A glutamate on one of the target's helices sits amid four heavy-chain side chains of an antibody, at a site that also includes two tryptophans and several phenylalanines. The target is a bacterial DUF2442 domain-containing protein, possibly just one domain of it, and the binder is the antibody's Fv. Every structure and outcome described here comes from computation, and none has been checked in the laboratory.

Target sequence: MIYVTKVQVVGPNSLLLTYNDGLVKPVNLRRMLWGEIFEHLRDLDYFAQVQLNEWTVYWPNGADFAPEFLYQMEPEPSPLVKA

Starting Fv: VH: EVQLVESGAEVKKPGSSVKVSCKASGGTLNKYYISWVRQAPGQGLEWMGRIYTSLGTARYAQKFQGRVTITADESTSTAYMELSSLRSEDTAVYYCARADTPFSDRALSYWGQGTTVTVSS VL: QSALTQPASVSGSLGQSVTISCTGTSSNDIGGGAVSWYQQHPGKAPNLMIYDSNRASGVSNRFSGSKSGNTASLTISGLQAEDEADYYCSSYAKSPEAVFGGGTKLTVL

A model of the two together, with the target as the first chain:
Amino acid sequence: MIYVTKVQVVGPNSLLLTYNDGLVKPVNLRRMLWGEIFEHLRDLDYFAQVQLNEWTVYWPNGADFAPEFLYQMEPEPSPLVKA
Amino acid sequence: EVQLVESGAEVKKPGSSVKVSCKASGGTLNKYYISWVRQAPGQGLEWMGRIYTSLGTARYAQKFQGRVTITADESTSTAYMELSSLRSEDTAVYYCARADTPFSDRALSYWGQGTTVTVSS
Amino acid sequence: QSALTQPASVSGSLGQSVTISCTGTSSNDIGGGAVSWYQQHPGKAPNLMIYDSNRASGVSNRFSGSKSGNTASLTISGLQAEDEADYYCSSYAKSPEAVFGGGTKLTVL
Repeated sequence: MIYVTKVQVVGPNSLLLTYNDGLVKPVNLRRMLWGEIFEHLRDLDYFAQVQLNEWTVYWPNGADFAPEFLYQMEPEPSPLVKA
Repeated sequence: EVQLVESGAEVKKPGSSVKVSCKASGGTLNKYYISWVRQAPGQGLEWMGRIYTSLGTARYAQKFQGRVTITADESTSTAYMELSSLRSEDTAVYYCARADTPFSDRALSYWGQGTTVTVSS
Repeated sequence: QSALTQPASVSGSLGQSVTISCTGTSSNDIGGGAVSWYQQHPGKAPNLMIYDSNRASGVSNRFSGSKSGNTASLTISGLQAEDEADYYCSSYAKSPEAVFGGGTKLTVL
């Protein structure tokens, strides 16, 4: 069983997610933010209102993402600053 | 428009198993959640479980844990639900359902026509 | 496993409004996830009407959903004969299992 145990906003439409198996992965949700309920998440102040229940992340308007889908997303590359 | 077509009605004896299929036409089940919901005669809807087709990971209602197996075959865009150790209480219409989006396991927009399973001695 | 409580039946006259409630338990809060509402006519598969506050495609604006605390509500205004059906809520409360409410039979008088 896969579920999200911790969430942190780490960029525009990006979350750092921790799962019950210990995986920690940044995901970018921008491409999923279409349609009536999810378009509100494009607003950064609203996106930052993300909450966590015992299962997954959700927003006050009821938008959420299933944890298996999030688990299978390719991780967002970390921004690397090289000298 | 996706349509979900389920396998035909079944009559089963107690103690046996049934496997119901759910095939997409006009669309796909791949990379979607597929849920299974049953309804006994005169009763309400009862969630049995779901599968995320790309991972093959299934989750089951605690009531059915150990008796239900939900699988998917991406090559045929078909999901399956198998219920074992059948009892008369398992007599019901069995529905498959899919959400409109690939990242949701709720808001079930597309439903199969239902498969009647009758368990009698 | 979240139990979702719905009234067994509600009734209203043509043209009136009715509200169907869906309540989680004190240990299983529905405020943490979207609540879906399904209409089911006899002999038919369920039909998605509302997911949280959003109407499904083709659903009349007479149907609206809301949620406050641990209770979701489906409101049907301007009741028509065709609205006579069974209505089910569904949610993933604080459990990995999805659940349906017990269903509400709406009678249009």

Heavy- and light-chain residues carry the prefixes H: and L:, and target residues carry none. Numbering runs sequentially along each chain instead of following an antibody scheme. Each candidate is made from the current lead, initially the starting Fv, and compared with it.

The first candidate carries H:T101Y in CDR-H3, where the threonine only grazes W34. The mutation is predicted to improve binding, and this candidate becomes the current lead. The tyrosine rests against W34 and F38, while H:F103 gains contact with W34 and L:D52 with N61. A large ring probably reaches aromatic surface that the short threonine leaves uncovered.

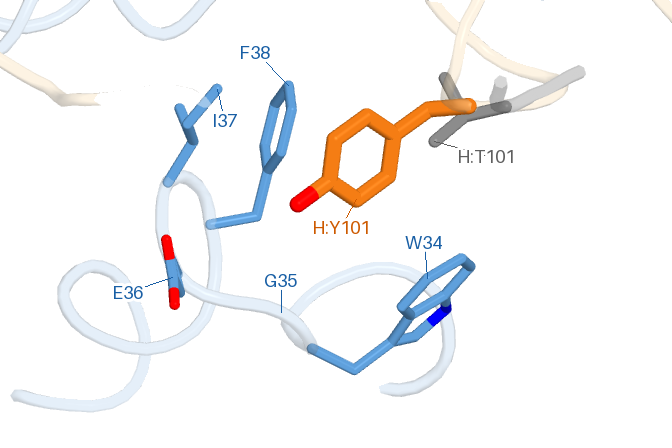
H:T101Y is shown near W34 and F38, with the old side chain gray, the new one orange and target residues blue. Here and below, any dashes link polar atoms that lie close in one sampled model; the description keeps to bonds found in a majority of the models.

In CDR-H2, H:R50Y replaces an arginine that forms a salt bridge with E68, the helical glutamate. This candidate underperforms in silico and is set aside. The tyrosine touches E68 and hydrogen-bonds to it, but a neutral hydroxyl seems a poor substitute for a positive charge beside this carboxylate.

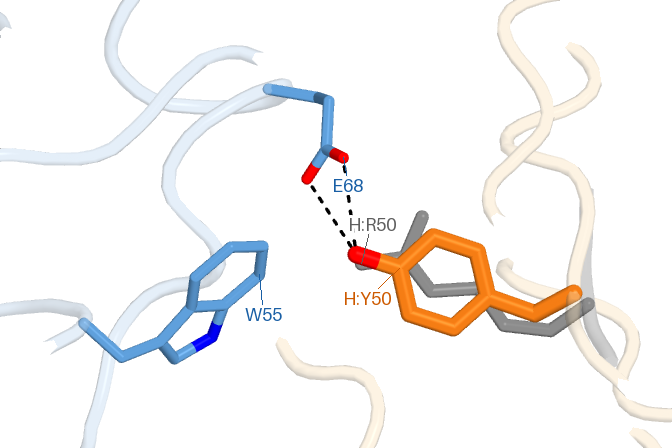
H:R50Y is shown with target residues W55 and E68.

Two CDR-H2 mutations come together in H:Y52N and H:R59F. The tyrosine lightly brushes F69 and Q72; the arginine lies against M1 and W55, hydrogen-bonds to the I2 backbone and pairs with the charge of E68. The candidate is predicted to bind far more weakly and is dropped. It cannot be placed reliably on the target, so its contacts are unknown. Phenylalanine can supply neither of the arginine's polar interactions, although either mutation could be responsible.

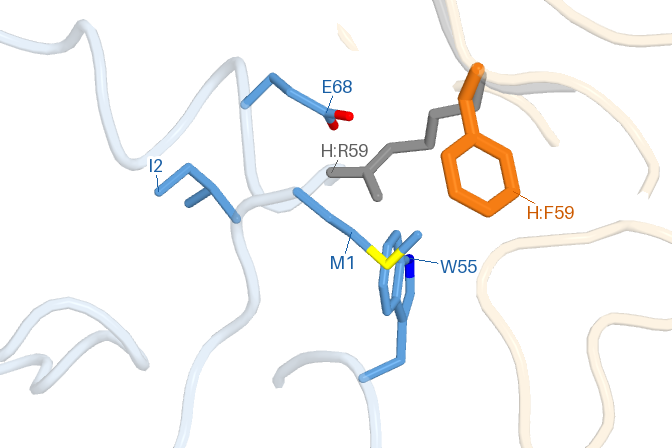
H:R59F is shown near M1, I2, W55 and E68, with the variant laid onto the current lead's pose.

H:Y52V changes that same tyrosine alone, at the edge of F69 and Q72. By the score it is greatly inferior, so the tyrosine stays. Again no dependable bound structure emerges. The tyrosine's light contacts do not explain so large an effect; perhaps its ring supports the loop or its neighbours in a way that a small, branched valine cannot.

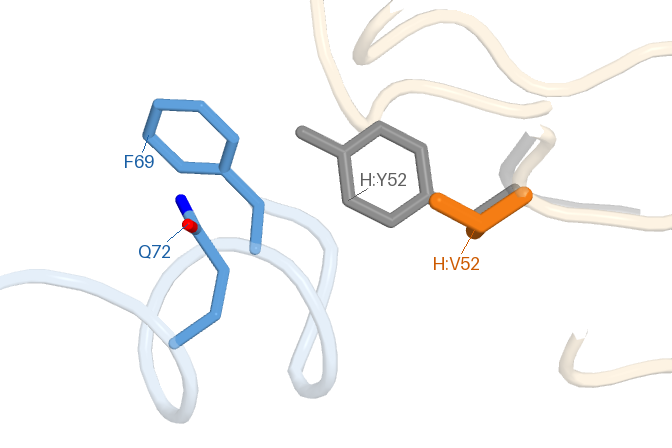
H:Y52V is shown near F69 and Q72, with the variant laid onto the current lead's pose.

The next candidate combines H:Y33F in CDR-H1 with H:F103Q in CDR-H3. H:Y33 touches A66 and hydrogen-bonds to the F69 backbone. H:F103 sits among M32, W34, F38, F65 and F69, its main chain bonded to that of A66. The modelled interface improves, and both mutations enter the current lead.

H:F33 contacts A66 and E68. H:Q103 keeps the aromatic neighbours and the A66 bond while adding hydrogen bonds to the backbones of M32 and W34. Nearby, H:Y52 settles against E68, F69 and Q72, although H:Y101 loses F38 and L:Y51 loses G62. An amide may suit this pocket because backbone polar groups lie among its hydrophobic side chains, but the paired change cannot assign credit.

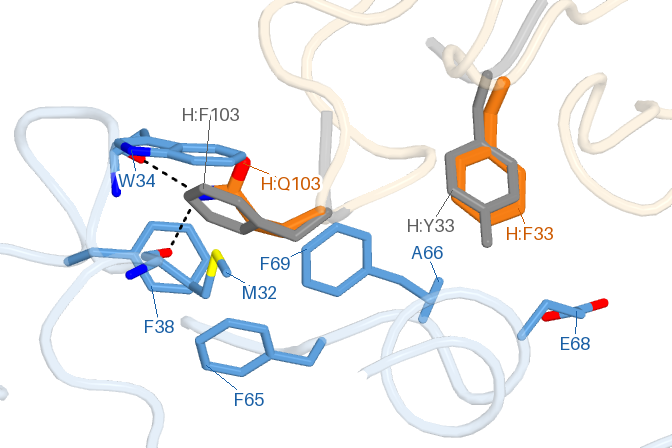
H:F103Q and H:Y33F are shown with M32, W34, F38, F65, A66, E68 and F69.

H:Y52F and H:Y101S alter two tyrosines, the first lying against E68, F69 and Q72, the second against W34 and G35. Together they are predicted to impair binding, and neither is kept. H:F52 holds E68 and F69 but loses Q72, and H:S101 scarcely reaches W34 and F38. H:F33 also loses E68, while L:Y51 regains a bond to the G62 backbone. Uncovering W34 is a plausible cost, though the missing hydroxyl of H:Y52 may matter too.

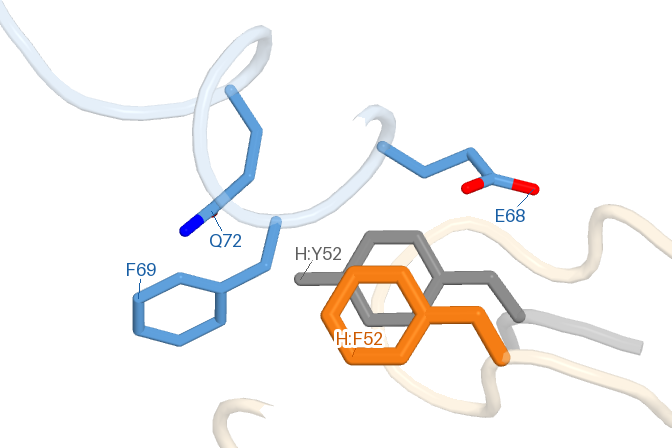
H:Y52F is shown beside E68, F69 and Q72.

In CDR-L3, L:K94G removes a lysine that makes only glancing contact with E54. Predicted binding is essentially unchanged, and the current lead keeps its lysine. Glycine skims E54 just as lightly, suggesting that the lysine's charge contributes little despite the nearby acid.

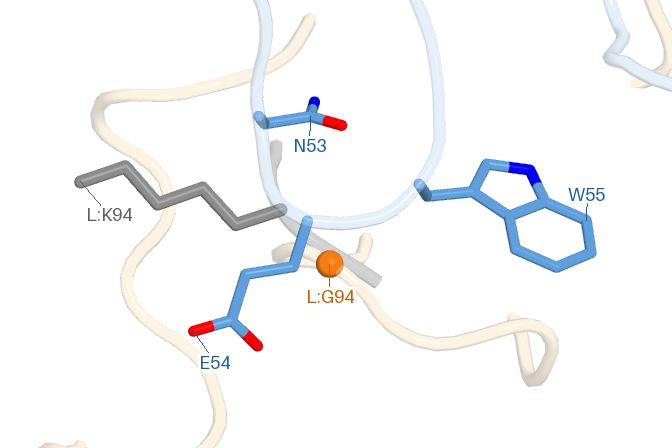
L:K94G is shown with N53, E54 and W55.

H:S54K lengthens a CDR-H2 serine that has no persistent contact with the target. The candidate outperforms the current lead in silico and takes its place. The lysine lies along Q72 and hydrogen-bonds to it, and L:D52 picks up contact with N61. A long, flexible side chain probably spans a gap that serine cannot.

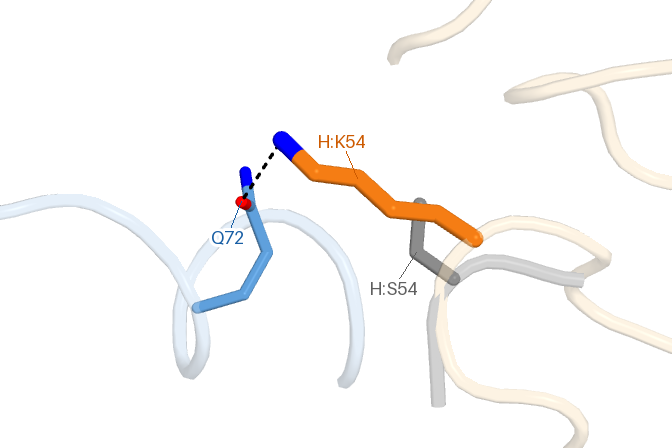
H:S54K is shown with target residue Q72.

L:P96Q exchanges a CDR-L3 proline that rests on W55. The result is about level by the score, so proline remains. Glutamine preserves the W55 contact and bonds to the E54 backbone, while L:Y51 meets G62 and L:N54 bonds to the N61 backbone. These additions bring no evident benefit, possibly because new hydrogen bonds must first repay the loss of bonds to water.

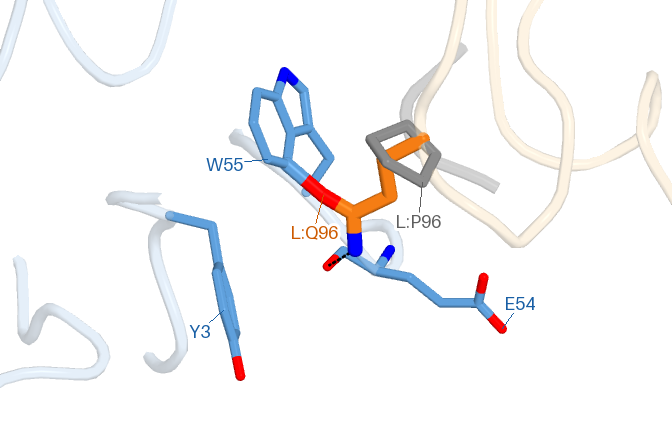
L:P96Q is shown near Y3, E54 and W55.

Another candidate pairs H:K54T with L:D52S in CDR-L2. The lysine touches and hydrogen-bonds to Q72, and the aspartate lies against N61 and G62. This pair is predicted to bind more tightly and is carried forward. H:T54 hardly reaches Q72, whereas L:S52 contacts I37 and bonds to the N61 backbone. H:L55 gains E68 and L:N54 gains E36, while L:G32 loses its backbone bond to N53. A small neutral hydroxyl may fit better than a carboxylate near hydrophobic I37 and acidic E36, although neither mutation is tested alone.

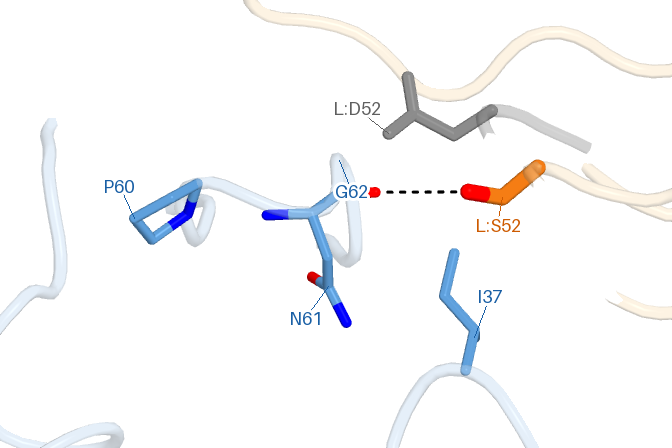
L:D52S is shown with I37, P60, N61 and G62.

H:Q103Y revisits the aromatic pocket, where glutamine bonds to the backbones of M32, W34 and A66 amid W34, F38, F65 and F69. The modelled interface deteriorates sharply, and glutamine is retained. Tyrosine keeps the M32 and A66 bonds and the phenylalanine contacts, and rests against M32, but loses both interactions with W34. H:Y101 shifts from G35 to F38, H:F33 loses E68 and L:S52 loses I37. The rigid ring apparently cannot reproduce the amide's two backbone bonds, and its bulk may displace other parts of the interface.

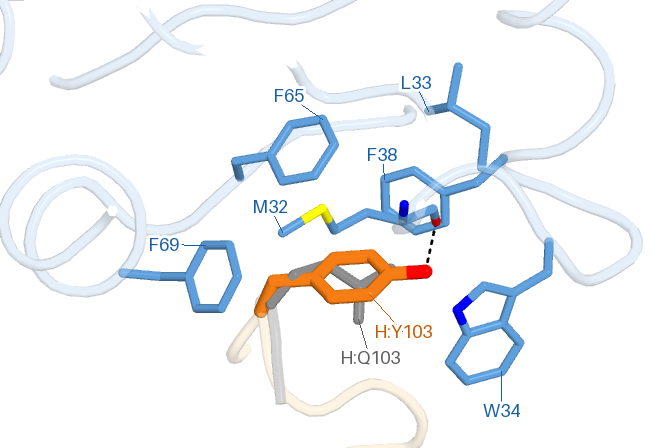
H:Q103Y is shown among M32, W34, F38, F65 and F69.

H:Q103F restores the starting residue in place of that hydrogen-bonded glutamine, and L:K94P replaces a lysine on the fringe of E54 and W55. The combination is inferior by the score and is discarded. Phenylalanine fills the pocket and keeps the main-chain bond to A66, but its ring cannot bond to the M32 and W34 backbones. Proline makes no lasting contact. Despite some gains elsewhere, CDR-L2 loses its hold on I37 and E36. The result fits a preference for an amide in the pocket, though proline may share the blame.

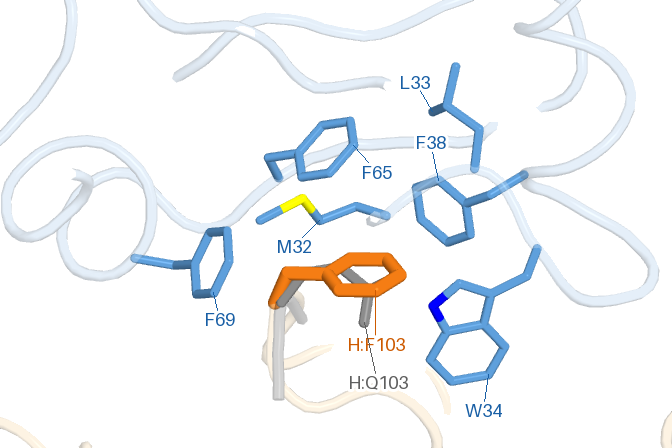
H:Q103F is shown with M32, W34, F38, F65 and F69.

On the light chain, L:Y51V changes a framework tyrosine that leans on I37, and L:Y92K changes a CDR-L3 tyrosine that just brushes W55. This candidate is predicted to bind more weakly, leaving the current lead in place. The lysine forms a salt bridge with D64 and the L:K94 backbone bonds to W55, but valine has no stable contact and L:S52 also loses I37. The new charge pair may be worth less than the lost cover over I37.

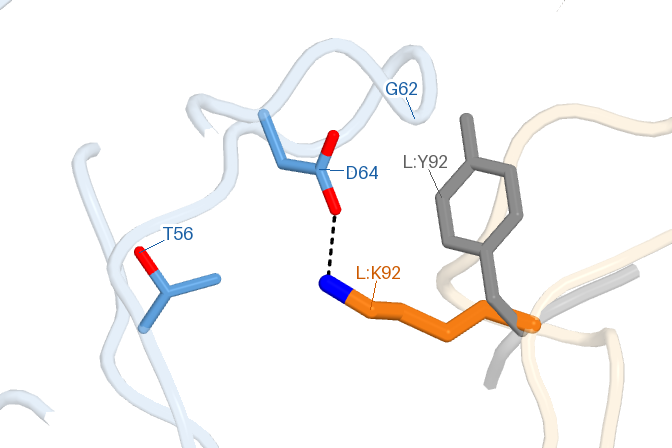
L:Y92K is shown near T56, G62 and D64.

H:R50H is combined with L:K94G, replacing the arginine paired with E68 and the lysine that skims E54 and W55. The pair underperforms in silico and is not adopted. Histidine only grazes E68, glycine only grazes E54, and the CDR-L2 contacts with I37 and E36 disappear. Since L:K94G was neutral in an earlier lead, the likelier cause is the shorter, mostly uncharged histidine, which, like tyrosine before it, forms no salt bridge.

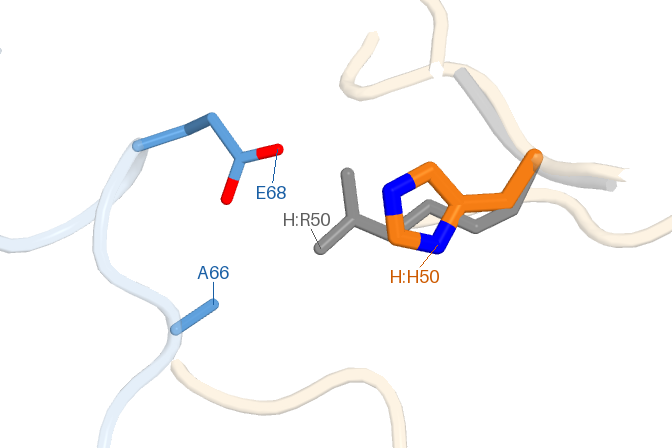
H:R50H is shown beside A66 and E68.

L:S52G removes the serine that touches I37 and bonds to the N61 backbone, while L:P96L replaces the proline on W55. These mutations are predicted to impair binding and are left behind. Leucine reaches M1, Y3 and W55, but glycine makes only faint contact with N61 and G62. L:Y51 gains a bond to D64 and L:S53 bonds to N61, while H:L55 loses E68. Losing the serine's contacts and loosening its loop may outweigh the leucine's broader reach, but the two effects are not separated.

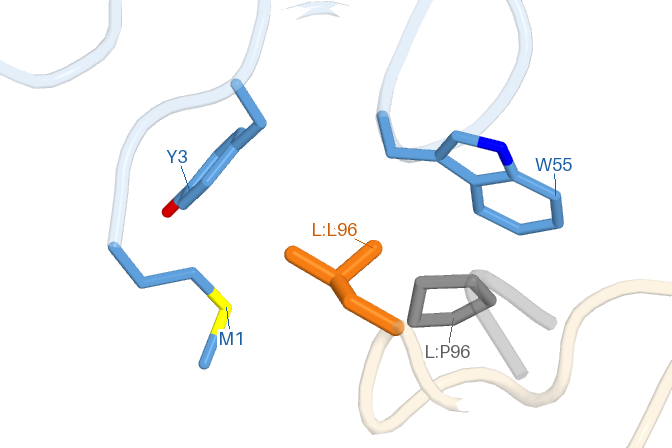
L:P96L is shown with M1, Y3 and W55.

H:Q103Y and L:Y92K are then tried together, replacing the glutamine bonded to the M32 and W34 backbones and the tyrosine at the edge of W55. The candidate is predicted to bind much more weakly and is rejected. H:Y103 sits in the pocket with neither of those bonds, and L:K92 merely brushes W55, with no D64 salt bridge this time. Although H:Y101 gains I37 and F38, CDR-H2 gives up interactions with Q72, E68 and I2. The pocket tyrosine is probably the main cause, given its large effect alone.

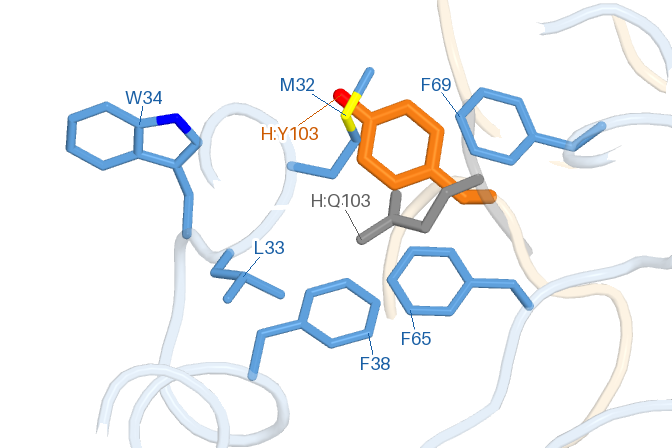
H:Q103Y, here paired with L:Y92K, is shown among M32, W34, F38, F65 and F69.

The best design overall carries H:Y33F, H:S54T, H:T101Y, H:F103Q and L:D52S relative to the start. It is predicted to bind far more tightly than the starting Fv, and its interface is modelled with confidence.

Final Fv: VH: EVQLVESGAEVKKPGSSVKVSCKASGGTLNKYFISWVRQAPGQGLEWMGRIYTTLGTARYAQKFQGRVTITADESTSTAYMELSSLRSEDTAVYYCARADYPQSDRALSYWGQGTTVTVSS VL: QSALTQPASVSGSLGQSVTISCTGTSSNDIGGGAVSWYQQHPGKAPNLMIYSSNRASGVSNRFSGSKSGNTASLTISGLQAEDEADYYCSSYAKSPEAVFGGGTKLTVL

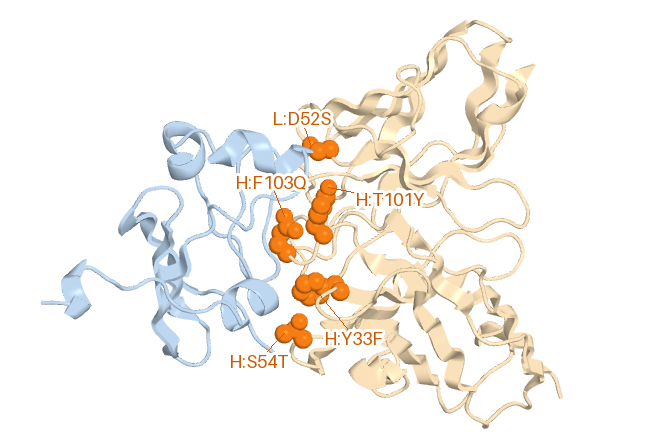
The whole final complex is shown with the target pale blue, the binder pale orange and side chains that differ from the start as orange spheres.

The predictions favor a binder that meets this target's aromatic pocket with both packing and hydrogen bonds. That means glutamine at H:103, reaching the M32 and W34 backbones, and a large ring at H:101 covering W34. Around E68, they favor keeping the positive charges of H:R50 and H:R59, flanked by an aromatic ring at H:33 and tyrosine at H:52, though the evidence for H:59 and H:33 comes only from paired mutations. On the light chain, also from paired mutations, they favor L:Y51 and a small neutral serine at L:52 against I37. H:R106 pairs with D64 but is never varied, while H:54, L:94 and L:96 each accept more than one side chain.

The changes to avoid, according to the models, are an aromatic ring at H:103, especially tyrosine, a small side chain at H:52, and loss of the charge at H:50. Extra contacts around W55 or D64 bring no predicted gain in candidates that also give up packing against I37.